The target is a DUF1801 domain-containing protein from Chitinophagaceae.

Target sequence: MAKLTQEDLLNIFNELKKIISPYRKGNMHPRIDIQGKYDLWAEKEVEVEGRKMDAVYFCGLIIQSSYVGFYFMPVYARPEMKAELAPELVKCLKGKSCFHMKTADKEMMKHVKDAMKKGYDMYKKMGWY

Starting minibinder sequence: DDEEEREIERLIDKLGPYSLMFWRAFRRLREKRRAGERLSEEEAEDILEDVVEGEPFFNDPGGYGSPDKMNAMRRLARLLIRMIRRLLRR

All structures and binding effects described here were predicted by computation, not measured.

The first mutant carried Pro61Phe, in the binder's third helix, where the proline had no steady contact with the target. It was a far better predicted binder and became the working design. The phenyl ring lay against the target's Lys37, Asp39, Tyr57, Gly60, Ile62 and Tyr71, probably helping by covering a stretch of β-strand surface that proline could not reach.

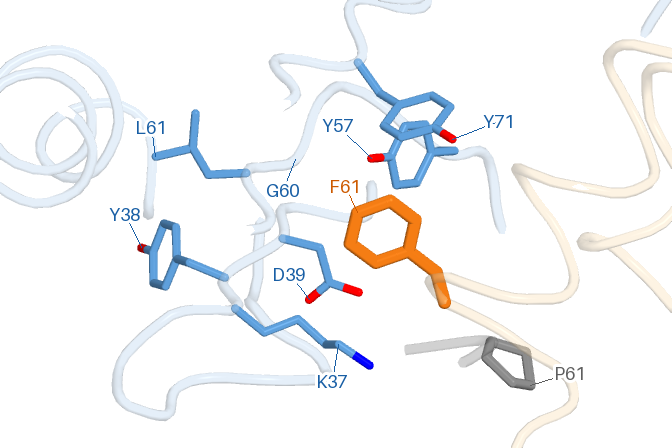
Pro61Phe near target Lys37, Asp39, Tyr57 and Tyr71, with the old side chain gray, the new one orange and target residues blue. The close-ups each come from a single predicted structure, whose polar contacts are dashed; some don't hold up in repeat predictions, and the text doesn't count them.

Next came Tyr18Phe with Glu53Asp. In the second helix, Tyr18 had hydrogen-bonded to target Arg31 and rested on Trp41; in the third, Glu53 had touched target Gly95 and hydrogen-bonded to Ser97 and the Lys96 backbone. The pair was predicted to impair binding and was dropped. The bonds to Arg31 and Ser97 both disappeared, and either loss could have been responsible.

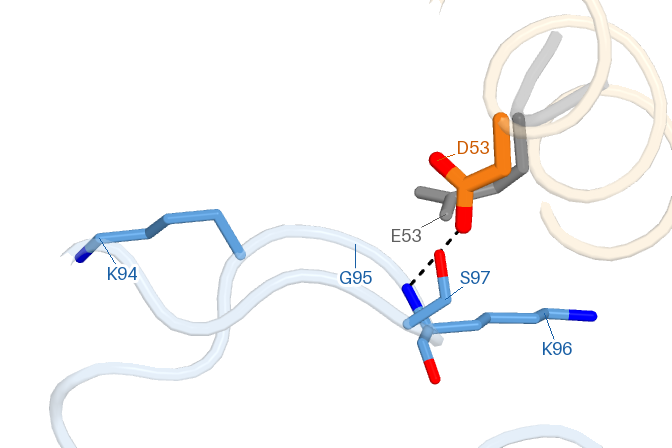
Glu53Asp beside target Gly95, Lys96 and Ser97.

Tyr18His changed only the tyrosine that met target Arg31 and Trp41. The calculation disfavored it. Like phenylalanine, histidine kept the Trp41 contact but made no bond to Arg31, suggesting that the long reach of the tyrosine hydroxyl mattered.

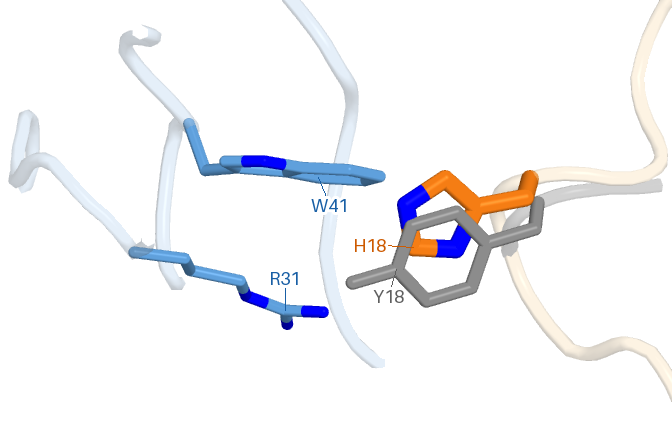
Tyr18His with target Arg31 and Trp41.

Leu20Trp enlarged a second-helix residue that had leaned on target Val48 and Tyr76. This mutant was superior by the score and was carried forward. The indole kept those neighbors, added target Val56, Met73, Ala77 and Trp128, and hydrogen-bonded to target Glu49. Tryptophan, a broad nonpolar ring with a donor NH, seemed well suited to a roomy hydrophobic site with an acidic edge.

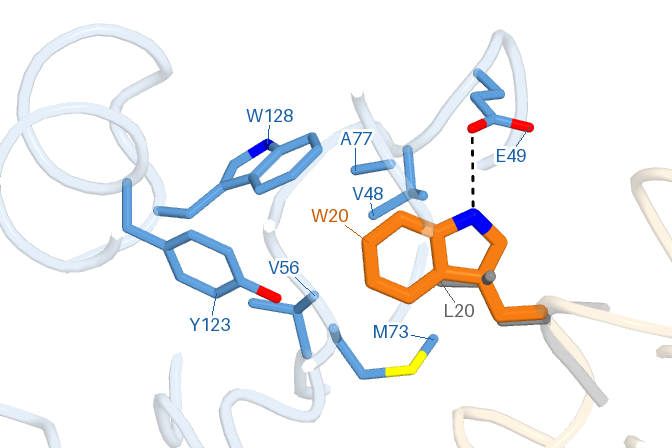
Leu20Trp among target Val48, Glu49, Val56, Met73, Ala77 and Trp128.

Asp60Gly removed a third-helix side chain that touched target Ile62 and hydrogen-bonded to Tyr71, while its backbone bonded to Lys37. Predicted binding hardly moved, and the working design kept aspartate. Glycine preserved just the backbone bond, so the side chain apparently contributed little.

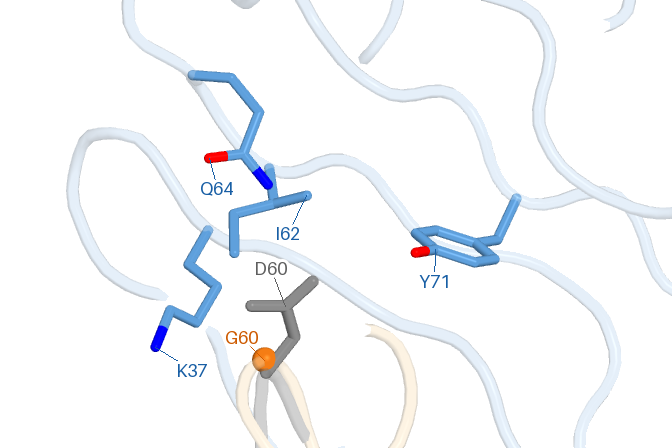
Asp60Gly near target Lys37, Ile62 and Tyr71.

Ser19Thr and Arg24Met were combined in the second helix. Ser19 had only grazed target Met53, whereas Arg24 had formed a salt bridge with target Glu49, lain against Tyr76 and hydrogen-bonded to the backbone of Tyr76 and Ala77. The result was a poorer predicted binder. Thr19 gained a bond to target Arg51, but Met24 offered only packing, and the binder's Trp20 lost its hold on target Glu49. The disturbance there may have contributed, though the two substitutions could not be separated.

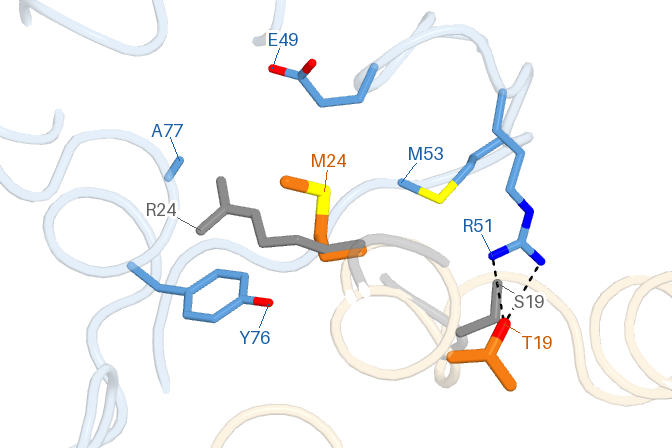
Arg24Met and Ser19Thr with target Glu49, Arg51, Met53, Tyr76 and Ala77.

Glu49Asp shortened the binder's own Glu49, a third-helix residue resting against target Gly95 and Lys96. The calculation was indifferent, and the substitution was not kept. Aspartate merely brushed Lys96, implying that the glutamate's contact with this loop was worth little.

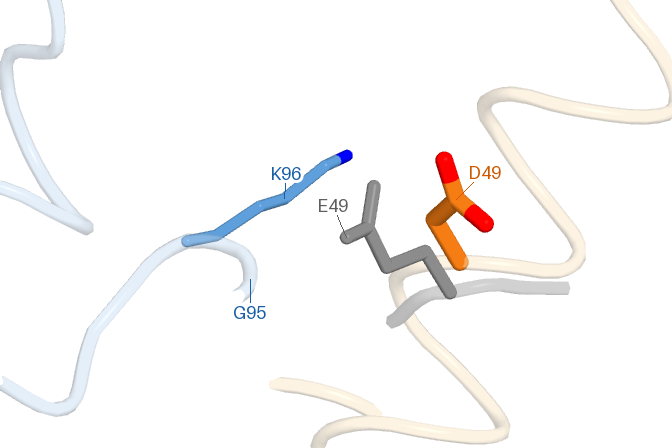
Binder Glu49Asp beside target Gly95 and Lys96.

Trp23Gln replaced a second-helix ring that lay along target Arg51 and hydrogen-bonded to the backbone of target Glu49. The mutant was about level by the score, so tryptophan stayed. Glutamine still touched Arg51 but lost the hydrogen bond, while the binder's Glu9 formed a salt bridge with Arg51. Either the ring was dispensable or the new ion pair made up for it.

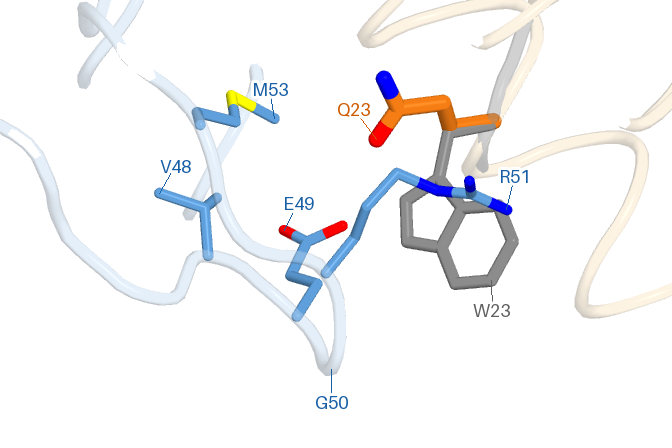
Trp23Gln near target Glu49 and Arg51.

Asp60Ala was then paired with Phe61Ile, altering the aspartate beside target Lys37, Ile62 and Tyr71 and the ring spread across the neighboring strands. Together they were predicted to impair binding. Ala60 kept the backbone bond to Lys37, but Ile61 reached only target Trp41 and Tyr57, and the binder's Glu53 let go of target Ser97. Since glycine had been tolerated at position 60, isoleucine was the likelier cause, though it was not tested alone.

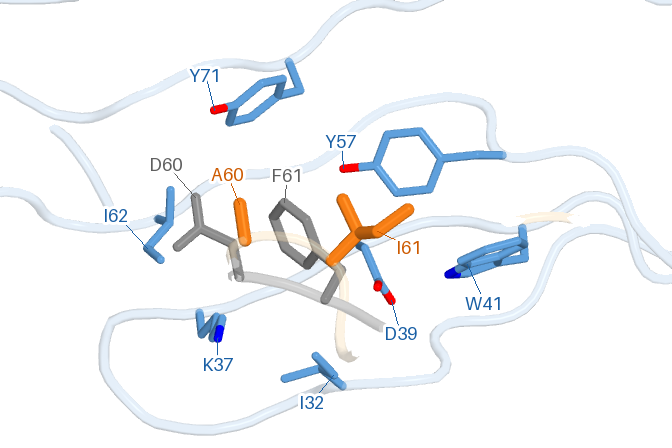
Phe61Ile and Asp60Ala with target Lys37, Asp39, Trp41, Tyr57, Ile62 and Tyr71.

Another double mutant, Arg24Gly with Phe61Leu, removed both the arginine linking target Glu49, Tyr76 and Ala77 and the ring covering the strands. Its predicted binding was essentially unchanged, and it was not adopted. Gly24 scarcely reached Tyr76, and Leu61, like isoleucine, met only target Trp41 and Tyr57. The contacts did not explain why such losses were tolerated, but the result cautioned against calling either original residue essential.

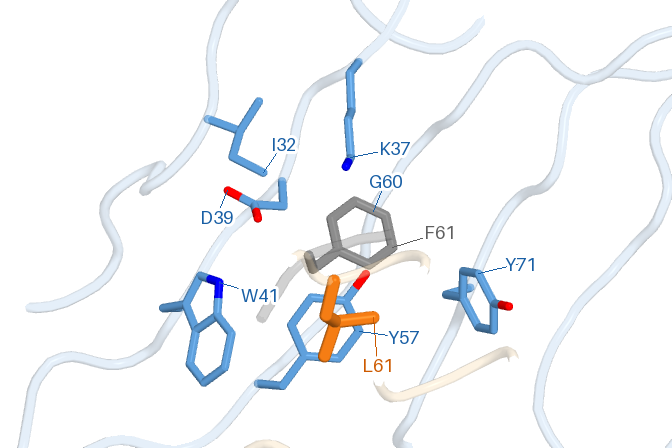
Phe61Leu near target Lys37, Asp39, Trp41, Tyr57 and Tyr71.

Glu49Phe put an aromatic ring where the binder's glutamate had touched target Gly95 and Lys96. This one was inferior by the score. The ring contacted only Lys96, and the shifts elsewhere matched those seen with the harmless aspartate, so contacts gave no clear explanation. A bulky hydrophobic group may simply have been a poor match for this polar loop.

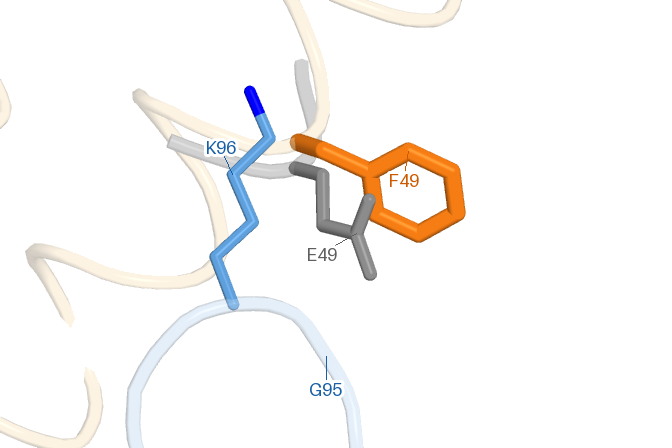
Binder Glu49Phe beside target Gly95 and Lys96.

In the first helix, Asp13Glu lengthened the acid that formed a salt bridge with target Arg51. It made no appreciable difference to predicted binding, and aspartate was retained. Glutamate formed the same bridge, presumably because the flexible arginine could meet a carboxylate at either length.

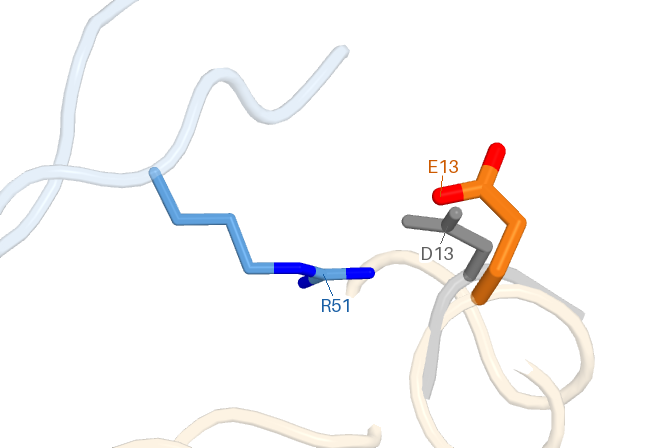
Asp13Glu with target Arg51.

Arg24Leu, on its own, replaced the arginine that paired with target Glu49 and bonded to the backbone of Tyr76 and Ala77. The calculation strongly disfavored it. Leucine touched Glu49 and Tyr76 without any polar bonds, and the binder's Trp20 lost contact with target Val48 and Glu49. Because the glycine-containing mutant had been tolerated, losing arginine was probably not the whole story. Leucine, and perhaps methionine, may have crowded polar groups that they could not satisfy.

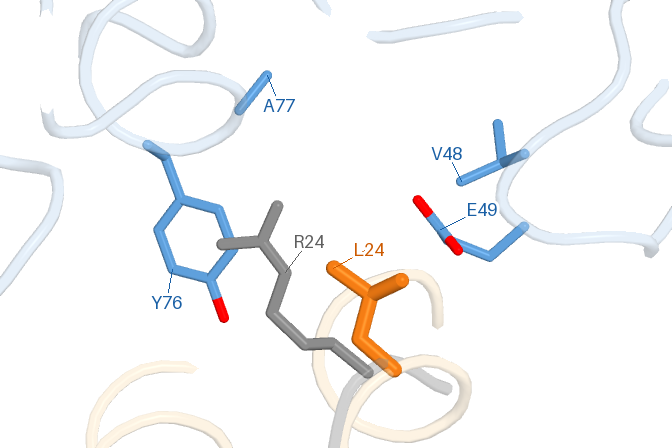
Arg24Leu among target Val48, Glu49, Tyr76 and Ala77.

Glu49Asp returned alongside Phe57Leu. The binder's Glu49 had rested on target Gly95 and Lys96, and Phe57, in the same helix, on target Trp41, Tyr57 and Tyr71. This mutant was a poorer predicted binder. Asp49 again just skimmed Lys96, while Leu57 traded Trp41 for Met73. As Glu49Asp alone had been neutral, the cost pointed to leucine, which probably fitted the aromatic cluster less well than a flat ring.

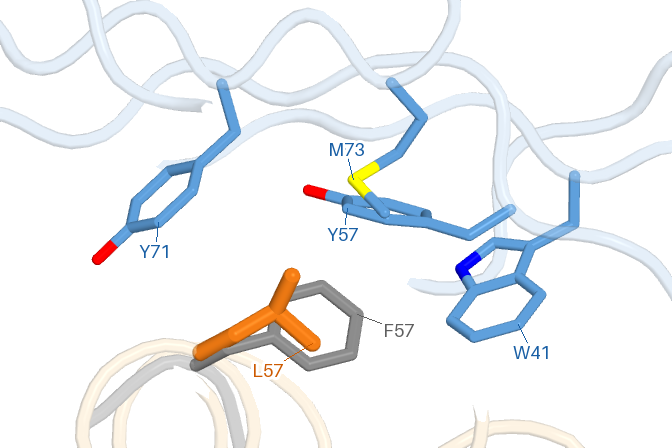
Phe57Leu with target Trp41, Tyr57, Tyr71 and Met73.

Met21Phe and Pro56Asp followed. Met21, in the second helix, had contacted target Met73 and Tyr76; Pro56, in the third, had only a glancing contact with Tyr71. The combination was predicted to improve binding and became the working design. Phe21 kept both neighbors and extended to target Ser97, while Asp56 stayed marginal. A rigid ring beside Tyr76 was a plausible source of the gain, but removing a helical proline could also have helped, and neither substitution was tested alone.

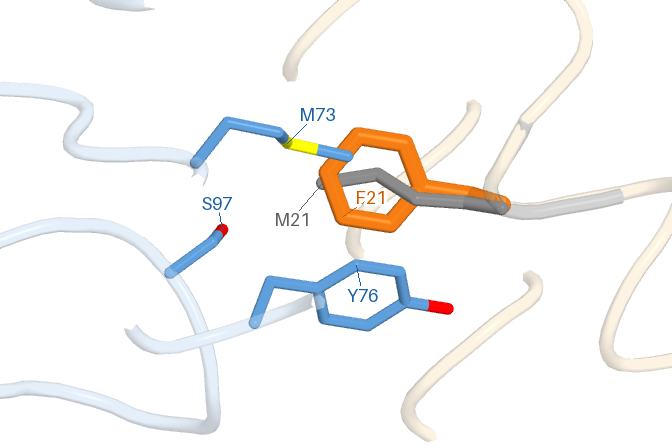
Met21Phe beside target Met73, Tyr76 and Ser97.

Glu53Asp was then tried by itself. The glutamate had lain against target Gly95 and Lys96, hydrogen-bonding to Ser97 and to the backbone of Lys96 and Ser97. The calculation found little to choose between the two acids, and glutamate stayed. Aspartate gave up the packing but kept the hydrogen bonds, which were probably what counted. This hinted that Tyr18Phe had caused the earlier pair's decline, although in that background Asp53 had also missed Ser97.

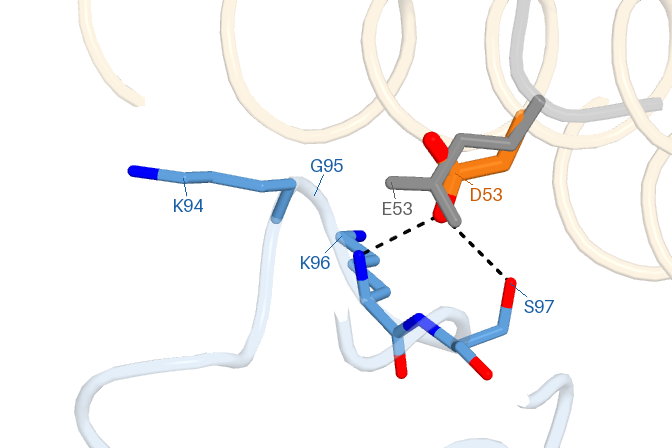
Glu53Asp beside target Lys94, Gly95, Lys96 and Ser97.

Asp50Ser altered a third-helix acid that sat against target Tyr76 and Lys96, with a hydrogen bond to the former and a salt bridge to the latter. The substitution was disfavored by the calculation. Serine, short and uncharged, hardly reached either partner. The binder's Glu49 formed its own bridge to Lys96, but that apparently could not replace a carboxylate engaging both residues at once.

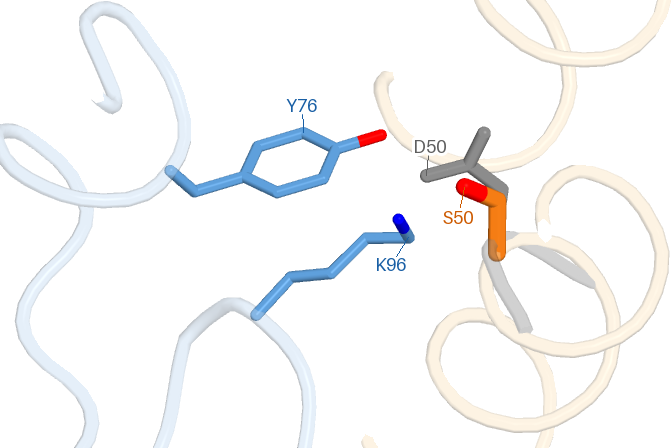
Asp50Ser with target Tyr76 and Lys96.

Glu49Ala and Asp56Thr removed acids from the binder's third helix, one touching target Lys96 and the other at the fringe of Tyr71. Predicted binding stayed much the same, and the working design was left as it was. Alanine still touched Lys96 and threonine remained peripheral to Tyr71, suggesting that neither charge was needed.

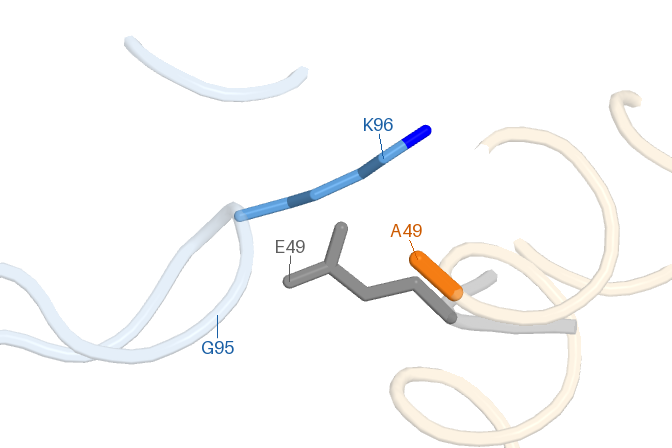
Binder Glu49Ala beside target Gly95 and Lys96.

The best design overall carried Leu20Trp, Met21Phe, Pro56Asp and Pro61Phe. It was a far better predicted binder than the starting sequence, and its interface was modelled with confidence.

Final sequence: DDEEEREIERLIDKLGPYSWFFWRAFRRLREKRRAGERLSEEEAEDILEDVVEGEDFFNDFGGYGSPDKMNAMRRLARLLIRMIRRLLRR

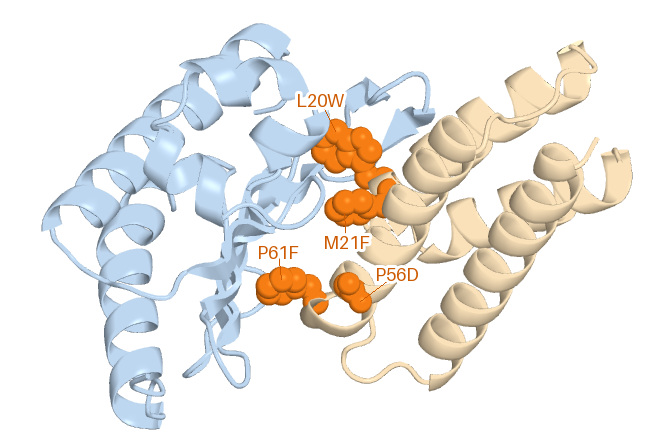
The final complex, with the target pale blue, the binder pale orange and side chains that differ from the start shown as orange spheres.

Taken together, the predictions favored aromatic side chains on this target's nonpolar surfaces. Phenylalanine at binder position 61 covered the strands around target Ile62 and Tyr71 and gave the largest gain, although leucine was tolerated in one combination. Tryptophan at 20 filled the site lined by target Val48, Val56, Met73 and Trp128. Phenylalanine was also preferred at 57, against target Trp41, Tyr57 and Tyr71, and, less certainly, at 21, beside Met73 and Tyr76.

Around these rings, the predictions favored well-placed polar groups: tyrosine at binder position 18 for target Arg31, aspartate at 50 for Tyr76 and Lys96, and arginine at 24 for target Glu49 and the backbone of Tyr76 and Ala77. Either acid served at 13, facing target Arg51, and at 53, facing Lys96 and Ser97. Binder positions 23, 49, 56 and 60 accepted the smaller or similarly sized replacements seen in neutral mutants. The choices to avoid, by the calculation, were leucine above all at 24, along with histidine at 18, phenylalanine at 49, serine at 50 and probably leucine at 57.